The target is a stress-response A/B barrel domain-containing protein: MFRHVVMFTWTEAATEDQKTEVATRLRELPAVIGELRDYVVGADAGINEGNYDFAVVADFDSPEDYLVYRDHPTHRAVIAEFIAPIVASRAAVQYAF

The starting binder is an antibody Fv: VH: QVQLQQSGPRLVRPSQTLSLTCAISGDSISKGLYIWSWIRQSPSRGLEWLGRTYYSSKWRNDYAVSVKSRITVNPDTSRNQFTLQLNSVTPEDTALYYCARTSTEIGGLILAYWGQGTLVTVSS VL: QSALTQPASVSGSPGQSITISCTGTSSDTRYFQLMSWYQQHPDKAPKVLLYDVSKRPSGVSSRFSGSKSGNTASLTISGLQAEDQADYHCSSAIANQGIVFGGGTKLTVL

Predicted complex (target, then binder):
């Protein structure tokens, strides 16, 4: 199994509707991209100061399957239309398990 | 605005290959940003999605189970078009054929842009 | 046979509200997550009417609304007009298996 973890912070100008739309569009990806084995997204709970704002955890059978997701037109459209306009920073890590 | 213009023969004999072309204007298939599909419509089967092509690290295809043994969908980036080939046709393949593309604004699943349709008759 | 079942026809009078159903026949709930509706007038290609169950693309009248309960999506047309006479197709997508359409519903405006 191969896991991709990414976190975002949002710009101060980002609206709640924009943030909700990101979550909605990402949650639709498993119905389009068969290589996604497990896919969980969510906003930070707000318990600790200094956390990022949003996280994506995506599981695949292999790094090759991750590349299908990475370059998939539907995923790239979500990034371009919904994430890129409101993202401030991004951090990621990937590992086998 | 993207436009999809279909071309190809309207009469095909049984056992031959049905070949259709969808020419794209107003955007480029080489960008790899969209999913390009073929759909057909007949009175007995209604709308039937046949297959698609898209770029994800390489050009890929998904095909409907009902036709996957006979279908090929190919991008042609140099001519800004994509094609349908359906082998070993029978009269049951007689239908109005459409090409279509997804939209980035309403998600990657929705067929937002359609060609004009090509009625293909399969008979001797 | 389609995995999405629609009534073959519905009818209504101008000004009325009508509802067209689309019911999944599979136990696989993925068939019902990305439900959409297409309107098709005679001799024309289908046009997106609703996506994600209830969202309207730009330019689609608010008279068209959508909902879902369990395995059934519903398209409601309020204030029925003569130009609403058309075929209506529901659809859903399943990952690398593509798009599934319902059998279609012919709406007649009396």
């Amino acid at each position: 199994m191969f896991r991709h973890v990414v976190m975002f912070t949002w710009t101060e100008a980002a609206t709640e509707d924009q943030k909700t739309e990101v979550a909605t569009r990402l949650r639709e990806l498993p119905a389009v991209i068969g290589e996604l084995r497990d896919y969980v997204v969510g906003a930070d709970a707000g318990i600790n100061e200094g956390n990022y704002d949003f996280a994506v955890v995506a599981d695949f059978d292999s790094p090759e399957d991750y590349l299908v997701y990475r370059d998939h037109p539907t995923h790239r459209a979500v990034i371009a239309e919904f994430i890129a306009p409101i993202v401030a920073s991004r951090a990621a890590v990937q590992y086998a398990f | 605005q993207v436009q999809l213009q279909q071309s190809g023969p309207r009469l095909v004999r049984p056992s031959q290959t049905l070949s259709l072309t969808c020419a794209i204007s107003g955007d480029s298939i080489s960008k790899g940003l969209y999913i390009w599909s073929w759909i057909r419509q007949s009175p007995s089967r209604g709308l039937e999605w046949l297959g698609r092509t898209y770029y994800s690290s390489k050009w890929r295809n998904d095909y409907a189970v009902s036709v996957k043994s006979r279908i090929t969908v190919n991008p042609d980036t140099s001519r800004n078009q994509f094609t349908l080939q359906l082998n070993s046709v029978t009269p049951e393949d007689t239908a109005l054929y459409y090409c279509a593309r997804t939209s980035t604004e309403i998600g990657g699943l929705i067929l937002a842009y359609w060609g004009q349709g090509t009625l293909v008759t399969v008979s001797s | 046979q389609s995995a999405l079942t629609q009534p073959a026809s519905v009818s209504g009078s101008p000004g009325q509200s009508i509802t067209i159903s689309c019911t999944g026949t599979s136990s696989d709930t993925r068939y019902f997550q990305l439900m959409s509706w297409y309107q098709q007038h005679p001799d024309k290609a289908p046009k997106v009417l609703l996506y994600d169950v209830s969202k309207r693309p730009s330019g689609v009248s608010s008279r068209f609304s959508g909902s879902k309960s369990g395995n059934t999506a519903s398209l409601t047309i309020s204030g029925l007009q003569a130009e609403d006479q058309a075929d209506y197709h529901c659809s859903s997508a399943i990952a690398n298996q593509g798009i599934v359409f319902g059998g279609g519903t012919k709406l007649t405006v009396l």

The site spans two largely helical stretches of the target, Glu21 to Leu36 and Leu67 to Phe82, each mixing charged and hydrophobic side chains. Binder residues carry H: (heavy) or L: (light), target residues have no prefix, and numbering is sequential along each chain. Nothing here is measured; all structures and outcomes are computed predictions.

## Round 1: H:p.Gly107Asp + H:p.Gly108Leu

These CDR-H3 glycines only graze Arg25 and Thr74, respectively. Replacing both is predicted to hurt binding badly, and no reliable pose emerges. The loop may need glycine's small size or flexibility, though either substitution could be responsible.

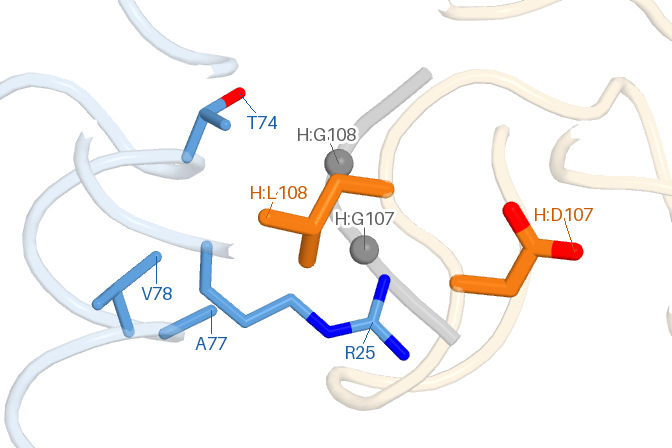
H:p.Gly107Asp + H:p.Gly108Leu, with old residues gray, new ones orange, and target residues Arg25, Thr74, Ala77 and Val78 blue. The close-ups each come from a single predicted structure, whose polar contacts are dashed; the text counts only contacts that most of the models share.

## Round 2: L:p.Asp52Leu

L:Asp52 in CDR-L2 forms a salt bridge with Arg25 and lies near the like-charged Glu28. The variant is predicted to be a much worse binder. It cannot be placed confidently, perhaps because leucine offers this charged patch no partner.

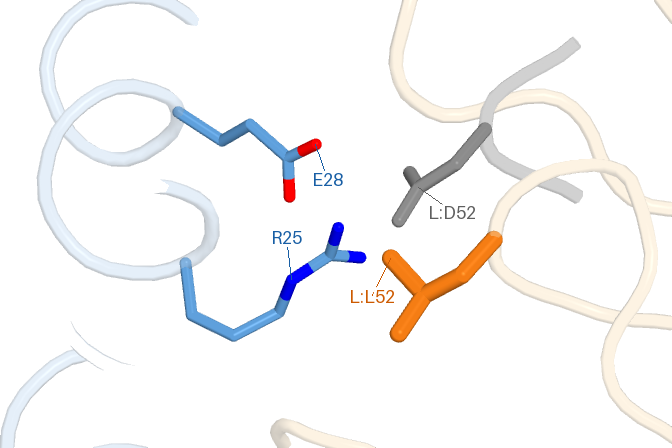
L:p.Asp52Leu beside Arg25 and Glu28.

## Round 3: H:p.Ser56Asp

H:Ser56 in CDR-H2 hydrogen-bonds to the backbone of Val68 and His72 and rests against Val68 and Asp71. With aspartate, modelled binding ends up far worse. The pose is uncertain, but aspartate lacks serine's hydroxyl donor and may repel Asp71.

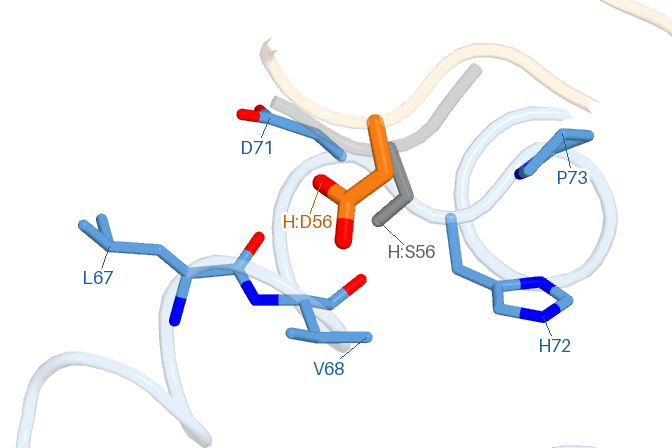
H:p.Ser56Asp laid onto the earlier pose, near Val68, Asp71 and His72.

## Round 4: H:p.Ser57Thr

Next door, H:Ser57 only brushes Leu67 and Asp71. The predicted grip tightens, and this variant becomes the running best. Threonine packs against both residues, probably thanks to its extra methyl group. Elsewhere, H:Ile106 gains a backbone hydrogen bond to Arg25.

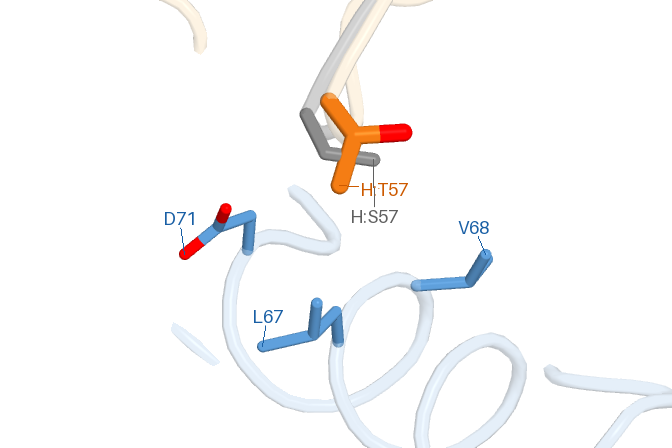
H:p.Ser57Thr beside Leu67, Val68 and Asp71.

## Round 5: L:p.Leu34Phe

L:Leu34 in CDR-L1 leans on Glu28. Phenylalanine is predicted to help binding greatly and is carried forward. It reaches Thr24 and Arg27 as well as Glu28, suggesting that a broad ring covers the nonpolar parts of these side chains better. Meanwhile, H:Glu105 now sits near the like-charged Glu81.

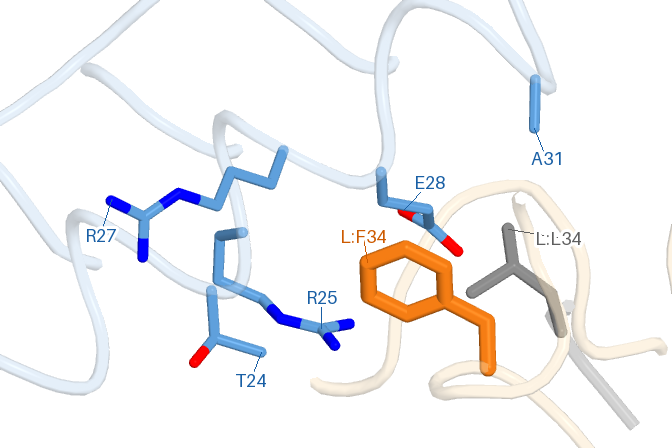
L:p.Leu34Phe beside Thr24, Arg27 and Glu28.

## Round 6: H:p.Tyr55Asp + H:p.Ser56Tyr

H:Tyr55 skims Asp71 and Pro73, while H:Ser56 bonds to the backbone of Val68 and His72. The pair ranks far below the running best in predicted binding, with no dependable pose. Added charge near Asp71 or crowding at H:56 could each be the cause.

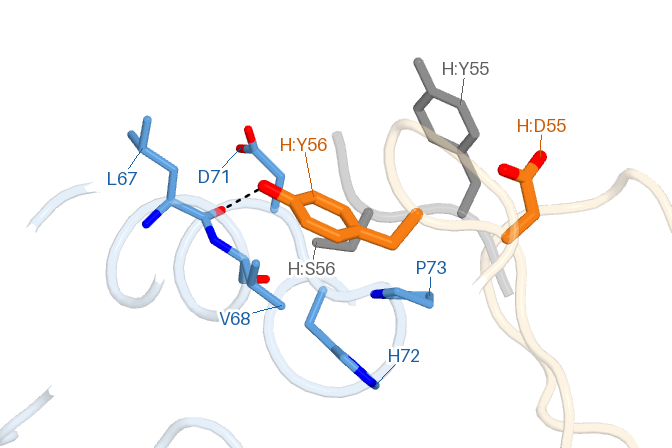
H:p.Tyr55Asp + H:p.Ser56Tyr near Val68, Asp71, His72 and Pro73.

## Round 7: H:p.Tyr54His

H:Tyr54 in CDR-H2 lies against His72 and Pro73. Histidine hurts computed binding severely and leaves the pose unresolved. Its smaller, more polar ring may be a poor cover for those two target rings.

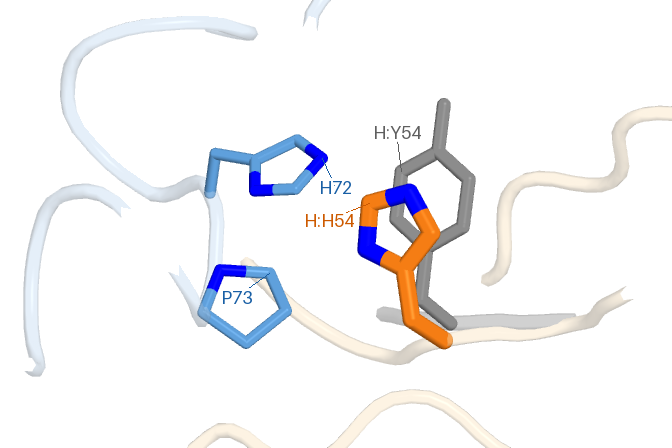
H:p.Tyr54His laid onto the earlier pose, beside His72 and Pro73.

## Round 8: H:p.Ser56Pro

H:Ser56 touches Val68 and makes its two hydrogen bonds to the target's backbone. Proline is expected to give a much worse binder. It packs against Val68 and Asp71, and H:Leu33 picks up Arg76, but both hydrogen bonds vanish. Packing apparently cannot replace them.

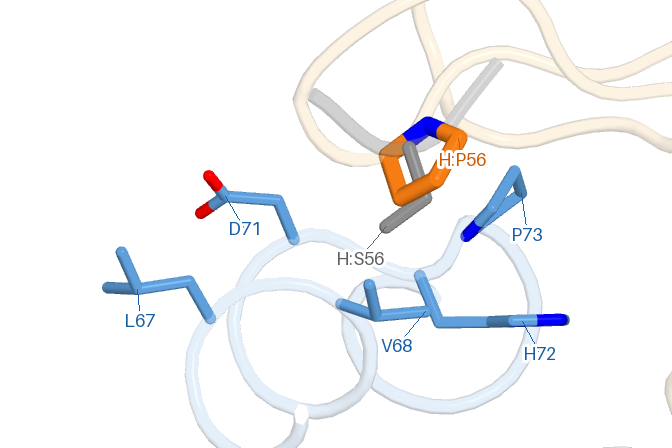
H:p.Ser56Pro beside Val68, Asp71 and His72.

## Round 9: H:p.Glu105Ser + L:p.Ala95Lys

H:Glu105 in CDR-H3 sits near Glu81, and L:Ala95 in CDR-L3 has no stable contact in the running best. Predicted binding ends up better, so both substitutions stay.

The lysine hydrogen-bonds to the backbone of Pro30 and Leu36. The serine only grazes Glu81 and Phe82, and H:Thr104 loses its packing against Glu81. The gain could come from the new bonds, reduced repulsion or both.

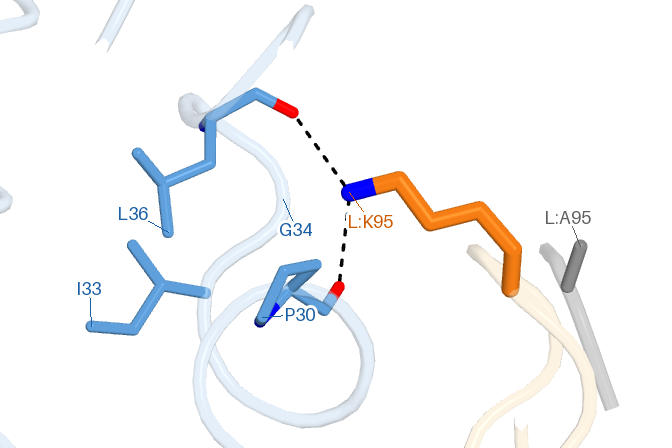
L:p.Ala95Lys beside Pro30, Ile33, Gly34 and Leu36.

## Round 10: H:p.Arg60Val + H:p.Ser105Phe

H:Arg60 in CDR-H2 rests on Val68, while H:Ser105 brushes Glu81 and Phe82. The modelled grip loosens sharply.

Valine scarcely reaches Glu35 and Val68, and phenylalanine adds no firm contact. H:Ser56 gains contacts with Asp71, but H:Thr104 loses Ala77, and H:Leu109 loses its Glu28 hydrogen bond and Ala31 packing. Both the shorter side chain at H:60 and a disturbed CDR-H3 may contribute.

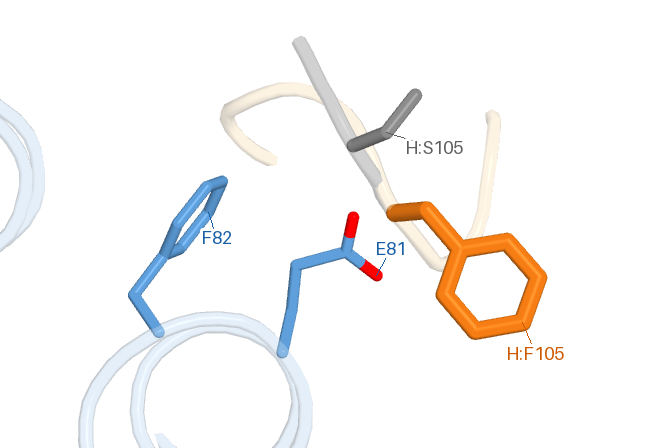
H:p.Ser105Phe beside Glu81 and Phe82.

## Round 11: H:p.Ser56Asp

This substitution returns on the current running best, where H:Ser56 still bonds to Val68 and His72. Again it is predicted to hurt binding greatly.

Aspartate packs against Val68, Asp71 and His72 and keeps the His72 bond, but loses the Val68 bond and brings its charge close to Asp71. H:Ile35, H:Thr57 and H:Arg60 all lose packing, consistent with repulsion unsettling the region.

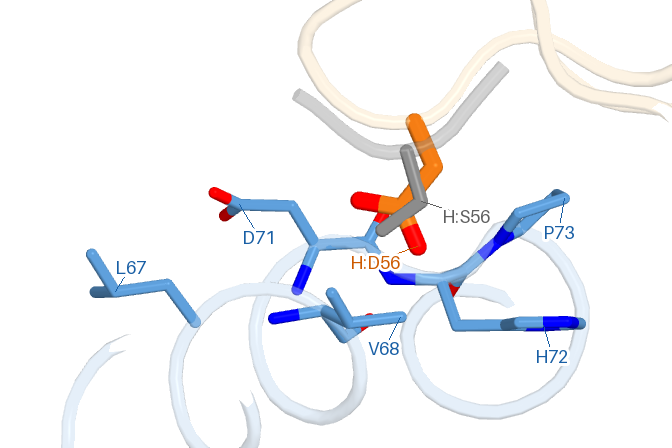
H:p.Ser56Asp beside Val68, Asp71 and His72.

## Round 12: L:p.Tyr31Pro

L:Tyr31 in CDR-L1 covers Pro30 and Ala31. With proline, predicted binding falls below the running best. The new residue makes no lasting contact, and H:Ile35 slips off His72. Proline probably lacks the reach to cover this hydrophobic spot.

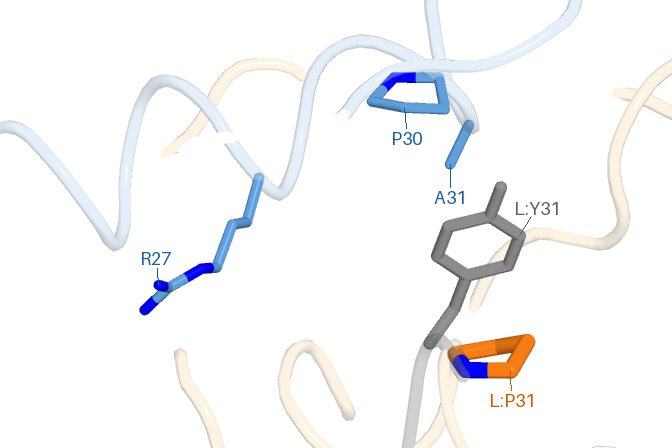
L:p.Tyr31Pro near Arg27, Pro30 and Ala31.

## Round 13: H:p.Ile106Leu + L:p.Lys55Leu

The backbone of H:Ile106 bonds to Arg25, while L:Lys55 in CDR-L2 forms a salt bridge with Glu21 and sits near Arg25. Together, the substitutions hurt predicted binding.

Both leucines make only glancing contact. H:Thr104 regains packing against Glu81, but H:Gly108 and H:Leu109 lose backbone hydrogen bonds to Glu28. The lost polar contacts probably matter, though the two substitutions cannot be separated.

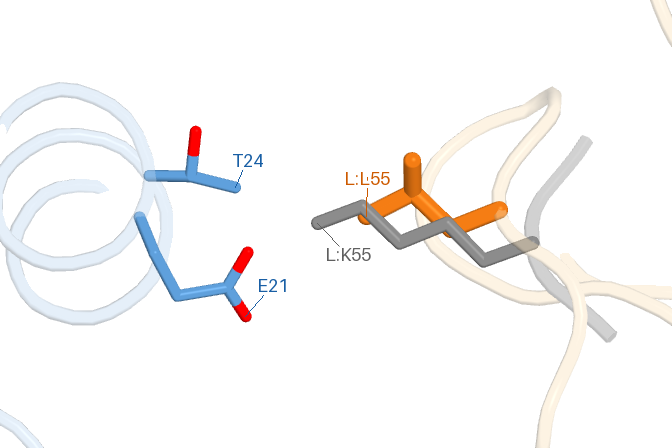
L:p.Lys55Leu beside Glu21 and Thr24.

## Round 14: L:p.Asp52Arg

L:Asp52 pairs with Arg25 and now lies near Glu21. Reversing its charge is expected to give a worse binder.

Arginine forms salt bridges with Glu21 and Glu28 and packs against Thr24 and Arg25. However, it puts positive charge beside Arg25, and H:Gly108 and H:Leu109 lose their bonds to Glu28. Those costs seem to outweigh the new contacts.

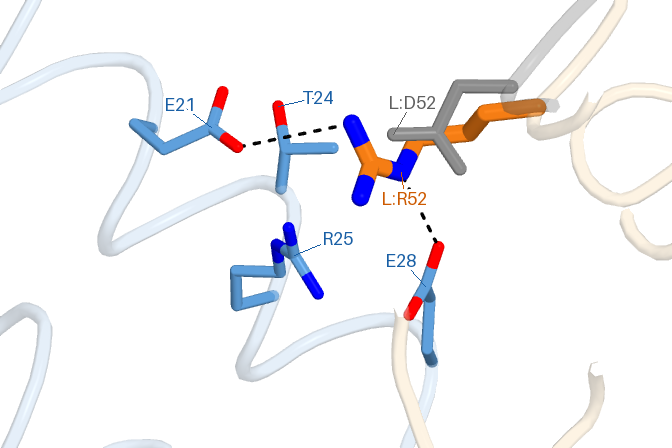
L:p.Asp52Arg among Glu21, Thr24, Arg25 and Glu28.

## Round 15: L:p.Phe34Leu

L:Phe34 spans Thr24, Arg27 and Glu28. With leucine restored, computed binding ends up far worse. Of the three, only Glu28 stays in contact, and H:Ile106 and H:Leu109 lose backbone hydrogen bonds. The ring may therefore also help seat CDR-H3.

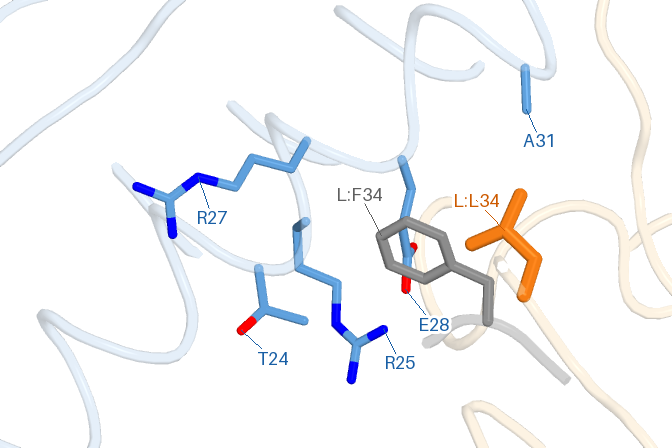
L:p.Phe34Leu beside Thr24, Arg27 and Glu28.

## Round 16: L:p.Phe34His

Here a different ring replaces L:Phe34 over the same three residues. The predicted grip loosens. Histidine packs only against Glu28, and although H:Gly32 and L:Lys95 gain hydrogen bonds, H:Arg52 and H:Thr104 lose theirs. A flat ring may do part of the job, but phenylalanine's larger, nonpolar face seems to fit better.

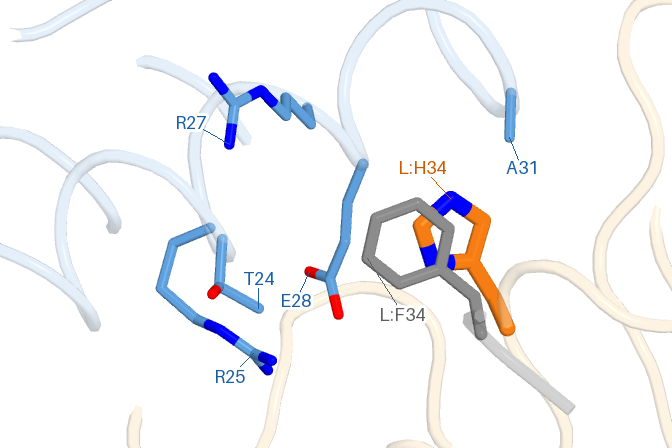
L:p.Phe34His beside Thr24, Arg27 and Glu28.

## Round 17: H:p.Tyr34Phe

H:Tyr34 in CDR-H1 lightly touches Pro73. The substitution looks about neutral for predicted binding, and the running best is unchanged. Phenylalanine makes the same faint contact, so the hydroxyl probably contributes little.

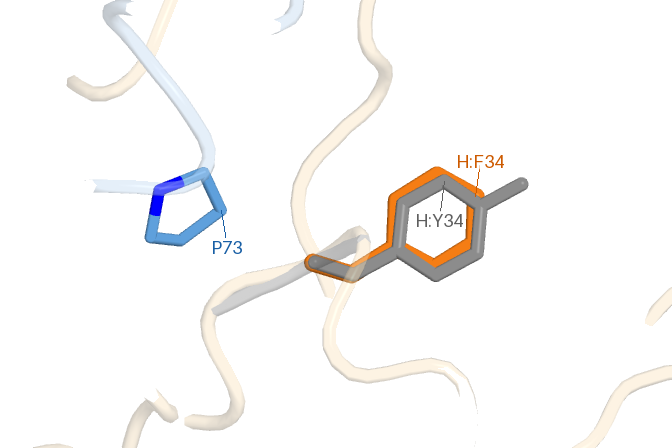
H:p.Tyr34Phe beside Pro73.

## Round 18: H:p.Ile35Tyr + H:p.Tyr54Leu

H:Ile35 in CDR-H1 contacts His72, and H:Tyr54 contacts His72 and Pro73. The variant ranks far below the running best in predicted binding. With no trustworthy pose, contacts cannot explain why, though crowding at H:35 and losing the ring at H:54 are both plausible.

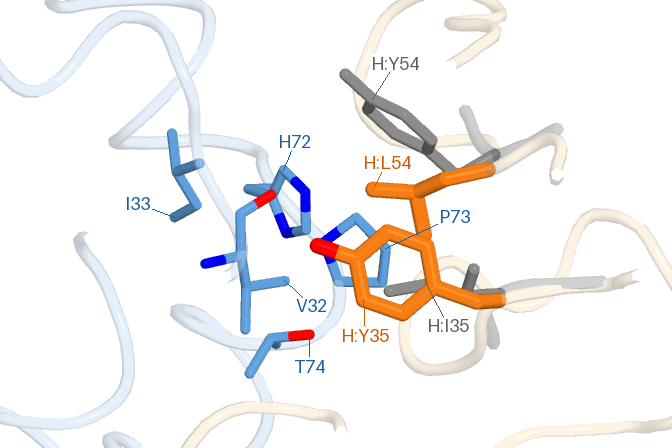
H:p.Ile35Tyr + H:p.Tyr54Leu laid onto the earlier pose, near Val32, His72 and Pro73.

## The overall best

The best design comes from round 9 and carries H:p.Ser57Thr + H:p.Glu105Ser + L:p.Leu34Phe + L:p.Ala95Lys. It has a confidently modelled interface and is predicted to bind far better than the start.

Its sequence is: VH: QVQLQQSGPRLVRPSQTLSLTCAISGDSISKGLYIWSWIRQSPSRGLEWLGRTYYSTKWRNDYAVSVKSRITVNPDTSRNQFTLQLNSVTPEDTALYYCARTSTSIGGLILAYWGQGTLVTVSS VL: QSALTQPASVSGSPGQSITISCTGTSSDTRYFQFMSWYQQHPDKAPKVLLYDVSKRPSGVSSRFSGSKSGNTASLTISGLQAEDQADYHCSSAIKNQGIVFGGGTKLTVL

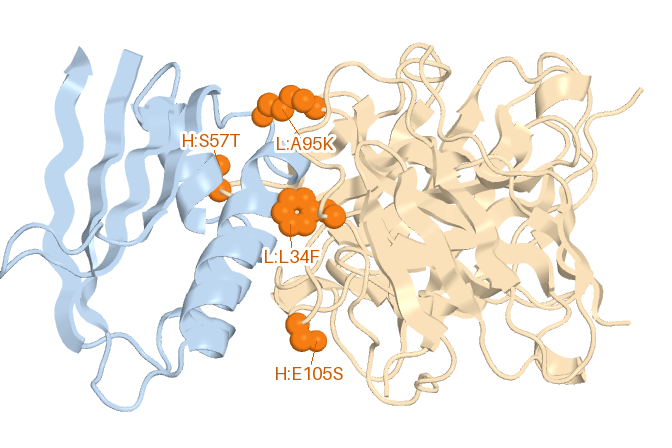
The final complex, with the target pale blue, the binder pale orange and side chains that differ from the start as orange spheres.

## What this target wants

Along Glu21 to Leu36, the predictions favor aromatic cover from L:Phe34 and L:Tyr31, plus an aspartate at L:52 facing Arg25. Evidence from paired substitutions also supports lysines at L:55, facing Glu21, and L:95, reaching the target's backbone. It likewise favors keeping glycines at H:107 and H:108, in the stretch of CDR-H3 whose backbone bonds to Arg25 and Glu28.

Along Leu67 to Phe82, they favor serine's small hydrogen-bond donor at H:56, threonine at H:57 and tyrosine at H:54. Less directly, they support H:Ile35 against His72, H:Arg60 against Val68 and a small neutral residue at H:105 near Glu81.

They argue against aspartate or proline at H:56, leucine or arginine at L:52, and smaller replacements for the rings at H:54, L:31 and L:34. Extra contacts are a doubtful bargain when they cost existing backbone hydrogen bonds.